Substitutions in a minibinder modelled against an SbtR-like regulator

Target sequence: MAVGTIFRHFPTKADLLTAIMKRLQANLITAAEELSGPDGLHRYFDIILQEAAEKRSVAALVELQLPEAVGQLRQTVGSLLKQAQDAGTVSRTIELPEVMALLVSLCQGALTGGWDEQLRKRTLNIVIAGLKP

Starting binder sequence: MSEELRKELERRRKEAANRFEREFNRDFDELMKYLEEELEEKAKSGEYSEEELIEMLLDSGEAFLDYKFSEYQEDLNRIVEEVLKKA

The target was a transcriptional regulator SbtR-like C-terminal domain-containing protein from an unclassified Actinoplanes, possibly only one domain of it. None of the binders was made or assayed, and all structures and effects on binding are computed predictions.

The site was largely helical. It included a hydrophobic stretch of the target (I6, F7, F10, L16, L17, I20, M21), the nearby basic residues K13 and R23, and a second region around R56, A60 and L64. The 87-residue binder lay against it with two helices. Each step altered the incumbent, the best design up to that point, and was compared with it.

Step 1. E40P with F69Q ranked about level with the starting design, which remained the incumbent. In binder helix 1, proline kept the contact that E40 had made with target V3. In helix 2, F69 had rested against target M21, S57, A60, L64 and L66, whereas the polar glutamine lay against R56. The contacts did not explain why giving up that hydrophobic patch cost nothing overall.

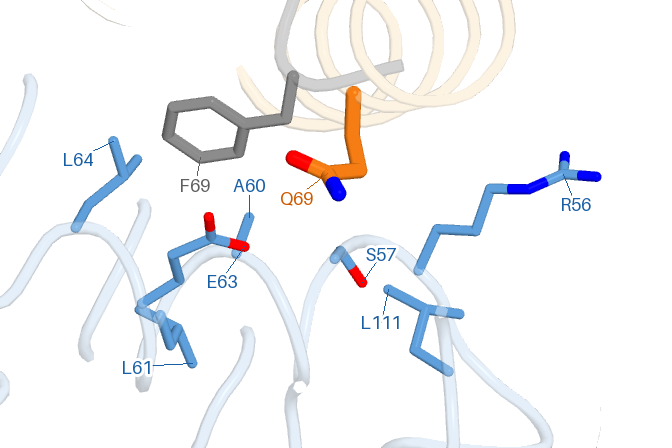
F69Q near target R56, A60 and L64, with the old side chain in gray, the new one in orange and target residues in blue. Dashes in these pictures mark polar contacts in a single prediction; the description keeps to bonds found in a majority of the models.

Step 2. D59W with F69I left predicted affinity essentially unchanged, and neither was kept. Tryptophan replaced the salt bridge from binder D59, in helix 2, to target R23 with a glancing contact. Isoleucine covered less of the target than F69 had, touching A60 and L61. Either both changes mattered little in this background or their effects offset each other.

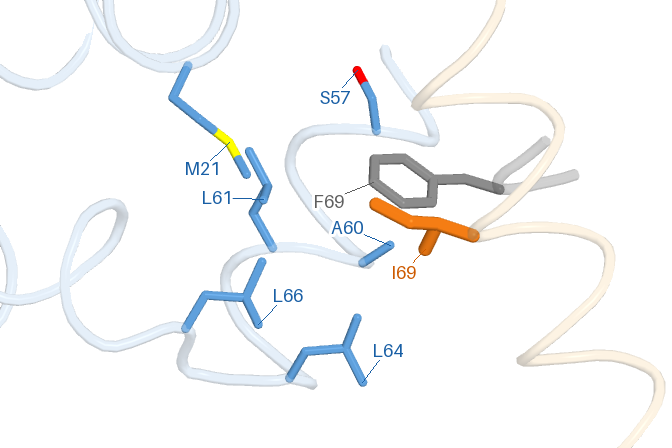
F69I with target M21, A60, L61 and L64.

Step 3. F28M with L57A ranked better and became the incumbent. In helix 1, methionine retained the contacts of F28 with target K13, L16 and L17, but not I20. In helix 2, L57 had pressed against target F7, F10 and L16, while alanine only grazed that area. Binder D29 and M32 gained packing against target K13, and binder L58 against target F10, although a few contacts elsewhere were lost. Smaller side chains may have let the helices settle differently, but neither substitution could be credited alone.

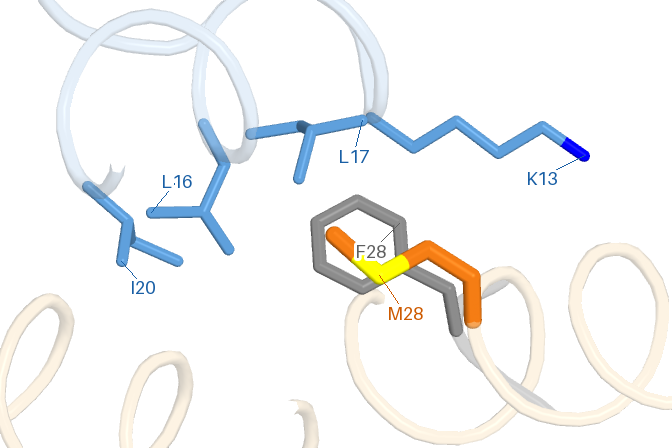
F28M with target K13, L16, L17 and I20.

Step 4. I54V with N77R gave higher predicted affinity, and both were carried forward. Both lay in helix 2. Valine, shorter by a methylene group, met target H9 and F10 just as isoleucine had. Neither asparagine nor arginine at binder position 77 held a stable contact with the target at this stage, so the contacts left the gain unexplained.

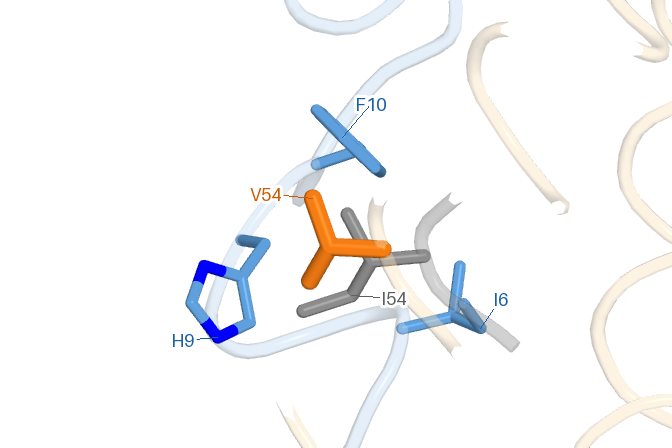
I54V with target I6, H9 and F10.

Step 5. L31P was predicted to be harmless, but brought no gain and was not retained. Binder L31, in helix 1, had only brushed target L16, and proline made no lasting contact. Small gains and losses appeared elsewhere. Proline usually strains a helix, yet the model tolerated it at this peripheral position.

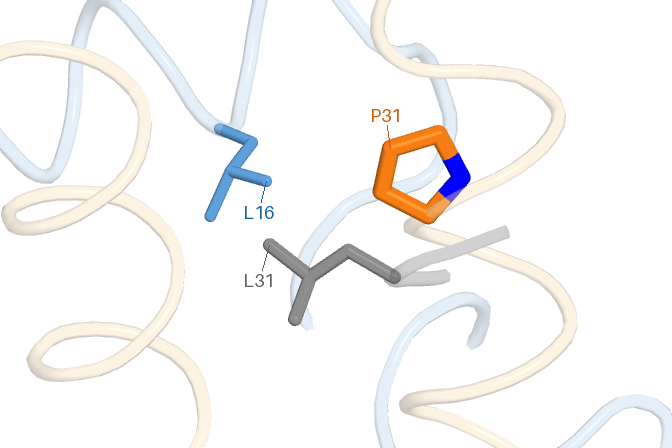
L31P beside target L16.

Step 6. R22K with D59E ranked worse and was discarded. Binder position 22, in helix 1, stayed clear of the target with either side chain. Glutamate at position 59 kept the negative charge but scarcely reached target R23, losing the salt bridge. The backbone hydrogen bond between binder L58 and target R23 also disappeared, as did the salt bridge from binder E62 to target K55. The longer acid may have fitted this network poorly, though R22K was not tested separately.

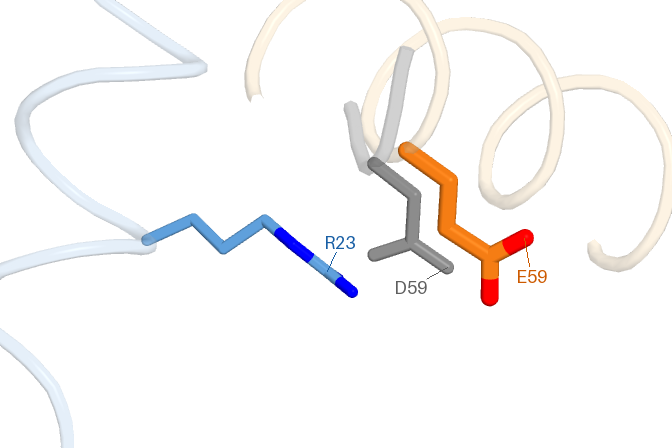
D59E beside target R23.

Step 7. E40S made no appreciable difference to predicted affinity, and the incumbent stood. Serine gave up the contact of E40 with target V3 and skimmed G4 and T5, while binder E36 gained a hydrogen bond to the backbone of target F7. This edge of the interface appeared to ask little of position 40.

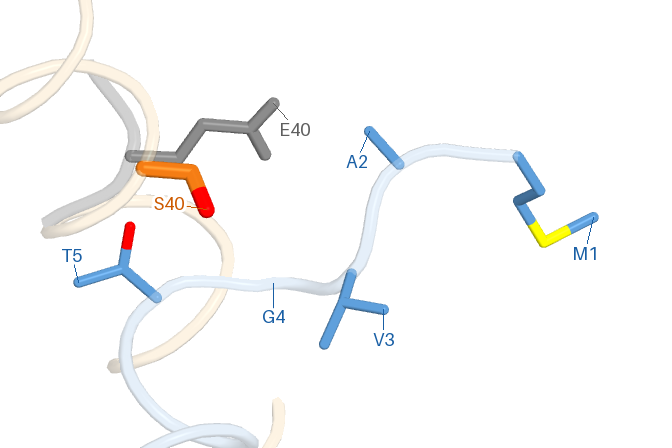
E40S with target V3, G4 and T5.

Step 8. D59K made the binder less likely to bind, by the model, and was dropped. Lysine put a positive charge beside target R23 in place of the salt bridge. As in step 6, binder L58 lost its hydrogen bond to target R23 and binder E62 its pairing with target K55. This single substitution showed that position 59 mattered in the incumbent. Since tryptophan had been tolerated in step 2, the cost may have come from disturbing the wider network as well as the bridge itself.

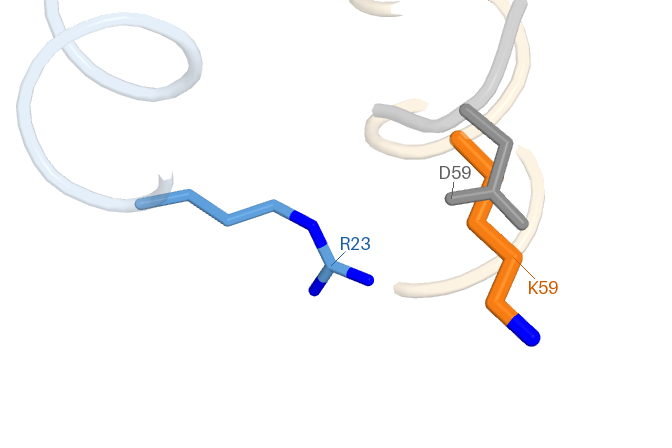
D59K beside target R23.

Step 9. Q73Y ranked far better and became the incumbent. Binder Q73, in helix 2, had made only marginal contact with target R56, L111 and T112. Tyrosine lay against all of these and A59, and formed a hydrogen bond to target E63. Binder M32, L65 and F69 also gained contacts, with target T12, M21 and L64 respectively. The ring probably filled an underused patch of mixed polarity, with the hydroxyl well suited to the carboxylate at its edge.

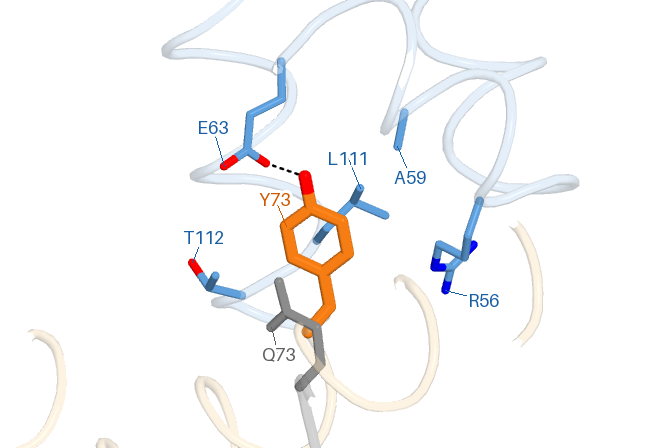
Q73Y with target R56, A59, E63, L111 and T112.

Step 10. M28V with D66Y gave much lower predicted affinity and was rejected. Valine, short and branched, kept the contact with target K13 but lost those that methionine had made with L16 and L17. In helix 2, tyrosine rested against target K55 and R56, replacing the hydrogen bond from binder D66 to the R56 backbone. Binder E62 lost its salt bridge to target K55, and binder L65 its contacts with target L17 and M21. Either substitution could have been responsible.

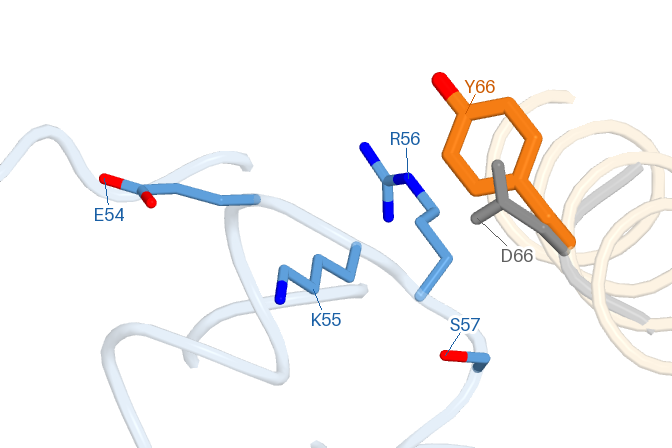
D66Y with target K55, R56 and S57.

Step 11. D59P with F69I ranked far worse, leaving the incumbent in place. Proline removed the salt bridge to target R23, and isoleucine kept the contacts of F69 with target R56 and A60 but lost L64. F69I had been tolerated in step 2, which suggested that proline within helix 2 was the larger problem. The background and partner substitution differed, however, so this remained an inference.

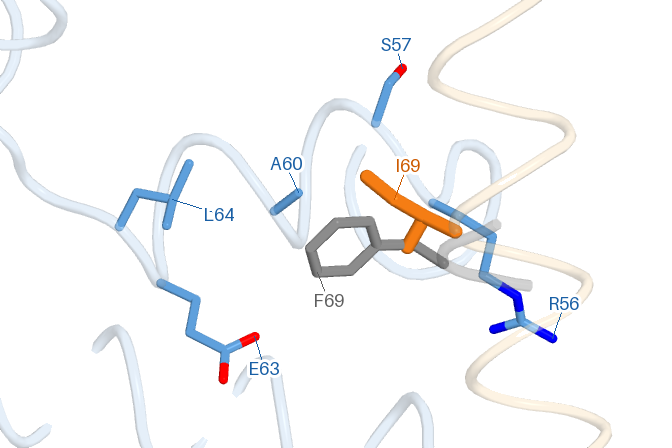
F69I with target R56, A60 and L64.

Step 12. N25D was neutral for predicted binding and was not adopted. Aspartate, in helix 1, preserved the backbone hydrogen bond of N25 with target K13 and added a salt bridge to it. Meanwhile, binder M28 lost contact with target L16 and L17. The new ion pair may have been offset by that loss, or may have added little to a lysine already paired with binder D29.

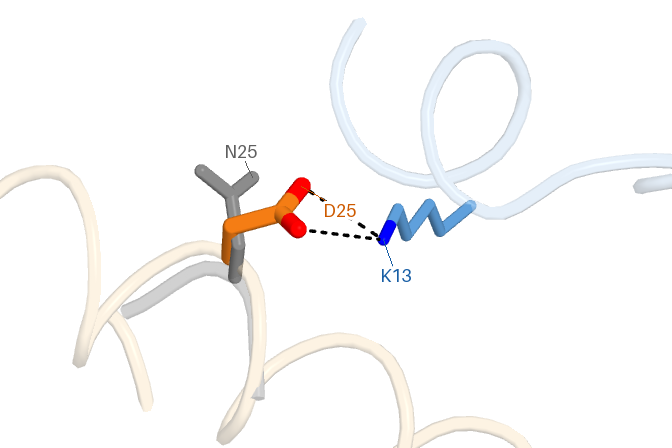
N25D beside target K13.

Step 13. M32R with E36K, both in helix 1, ranked about the same as the incumbent, which was retained. M32 had contacted target T12, K13 and L16. Arginine instead lay along F7, P11 and T12 and formed hydrogen bonds to the backbone of F10 and P11. Lysine met target F7 as E36 had, suggesting that this contact relied on the aliphatic part of the side chain more than its charge.

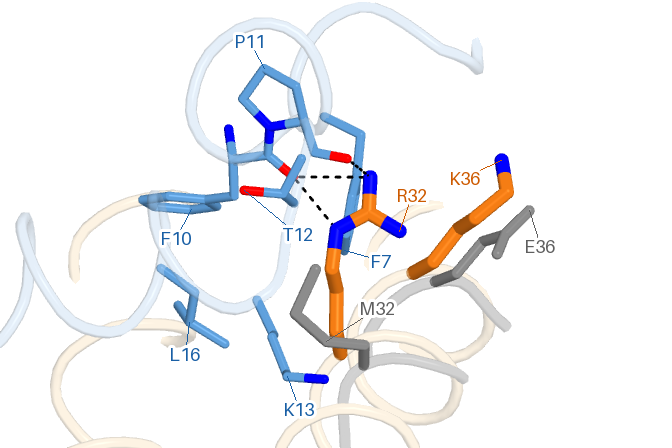
M32R and E36K with target F7, F10, P11, T12, K13 and L16.

Step 14. L58M with Y73E was predicted to be very harmful and was discarded. Methionine reproduced the contacts of binder L58, in helix 2, with target F10, A19, I20 and R23. Glutamate formed a salt bridge with target R56 and still touched L111, but lost the contacts with A59 and T112 and the hydrogen bond to E63. Removal of the tyrosine was the likelier cause, with an ion pair apparently a poor replacement for the ring.

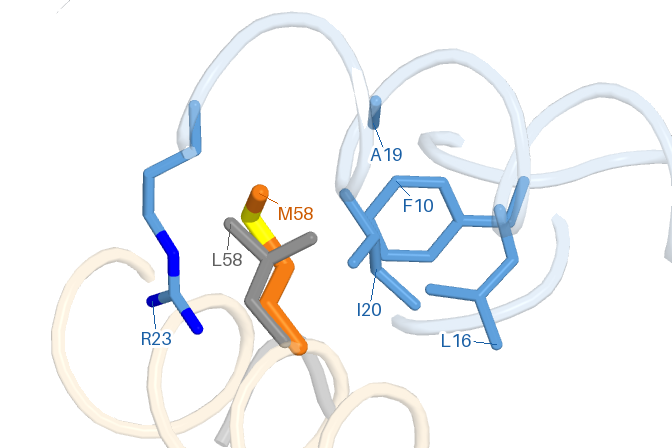
L58M with target F10, A19, I20 and R23.

Step 15. A57L with Y73F lowered predicted affinity, and neither was carried forward. Alanine had touched only target F10, and the restored leucine also reached F7 and L16. Phenylalanine kept target A59 and L111 but lost R56, T112 and, lacking a hydroxyl, the hydrogen bond to E63. The result was consistent with a role for that hydroxyl, although renewed bulk at binder position 57 could also have contributed.

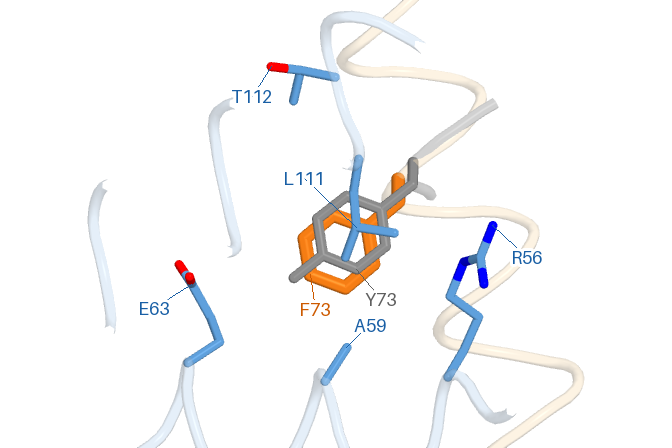
Y73F with target R56, A59, E63, L111 and T112.

Step 16. L39M with E40Y ranked no better or worse, and the incumbent was unchanged. In helix 1, methionine took over the contact of L39 with target I6, and tyrosine that of E40 with target V3. Neither reached a new partner, and binder A57 lost contact with target F10.

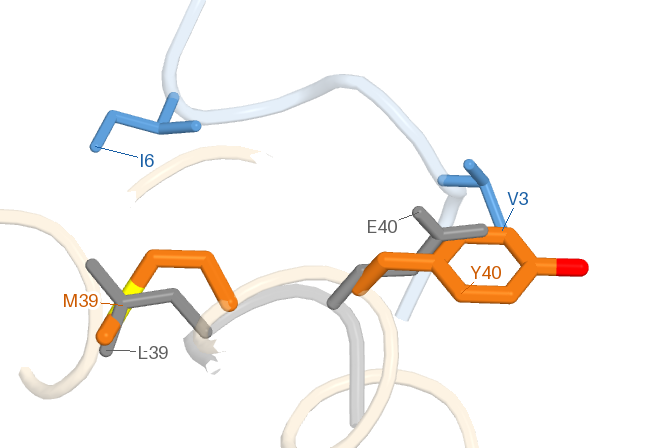
L39M and E40Y with target V3 and I6.

The best design overall came from step 9 and carried F28M, I54V, L57A, Q73Y and N77R. It ranked far better than the starting design, and its interface was predicted with confidence.

Final binder sequence: MSEELRKELERRRKEAANRFEREFNRDMDELMKYLEEELEEKAKSGEYSEEELVEMALDSGEAFLDYKFSEYYEDLRRIVEEVLKKA

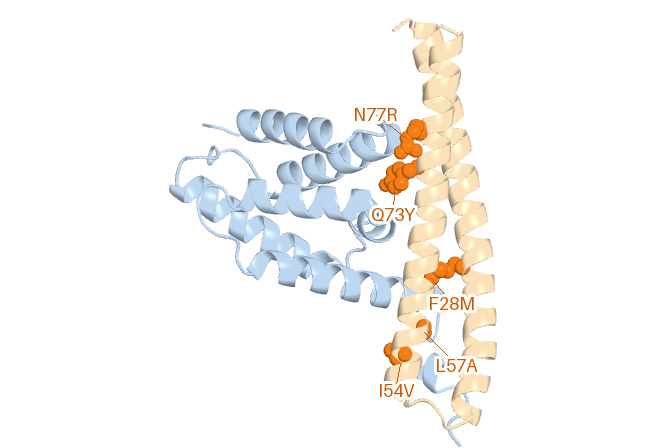
The final complex, with the target in pale blue, the binder in pale orange and side chains that differ from the start as orange spheres.

The predictions most clearly favored tyrosine at binder position 73, with its ring against target R56, A59, L111 and T112 and a hydrogen bond to E63. Beside it in the final model, binder L76 and R77 contacted target T112, and R77 bonded to the L111 backbone despite lying near the like-charged R56. The predictions also favored aspartate at binder position 59, which joined E55 and E62 around target R23. Binder D29 paired with target K13, and binder D66 bonded to the backbone of target R56.

On the hydrophobic stretch, the favored binder combined moderate or small nonpolar side chains (M28, V54 and A57) with L58 and L65, while F69 covered target A60 and L64. The first three entered through paired substitutions, so their individual value was uncertain. Binder positions 31, 32, 36, 39 and 40 accepted the replacements tried, without predicted gain. The predictions argued against lysine at position 59 and, from paired substitutions only, against glutamate or proline there, glutamate or phenylalanine at 73, and valine at 28 together with tyrosine at 66.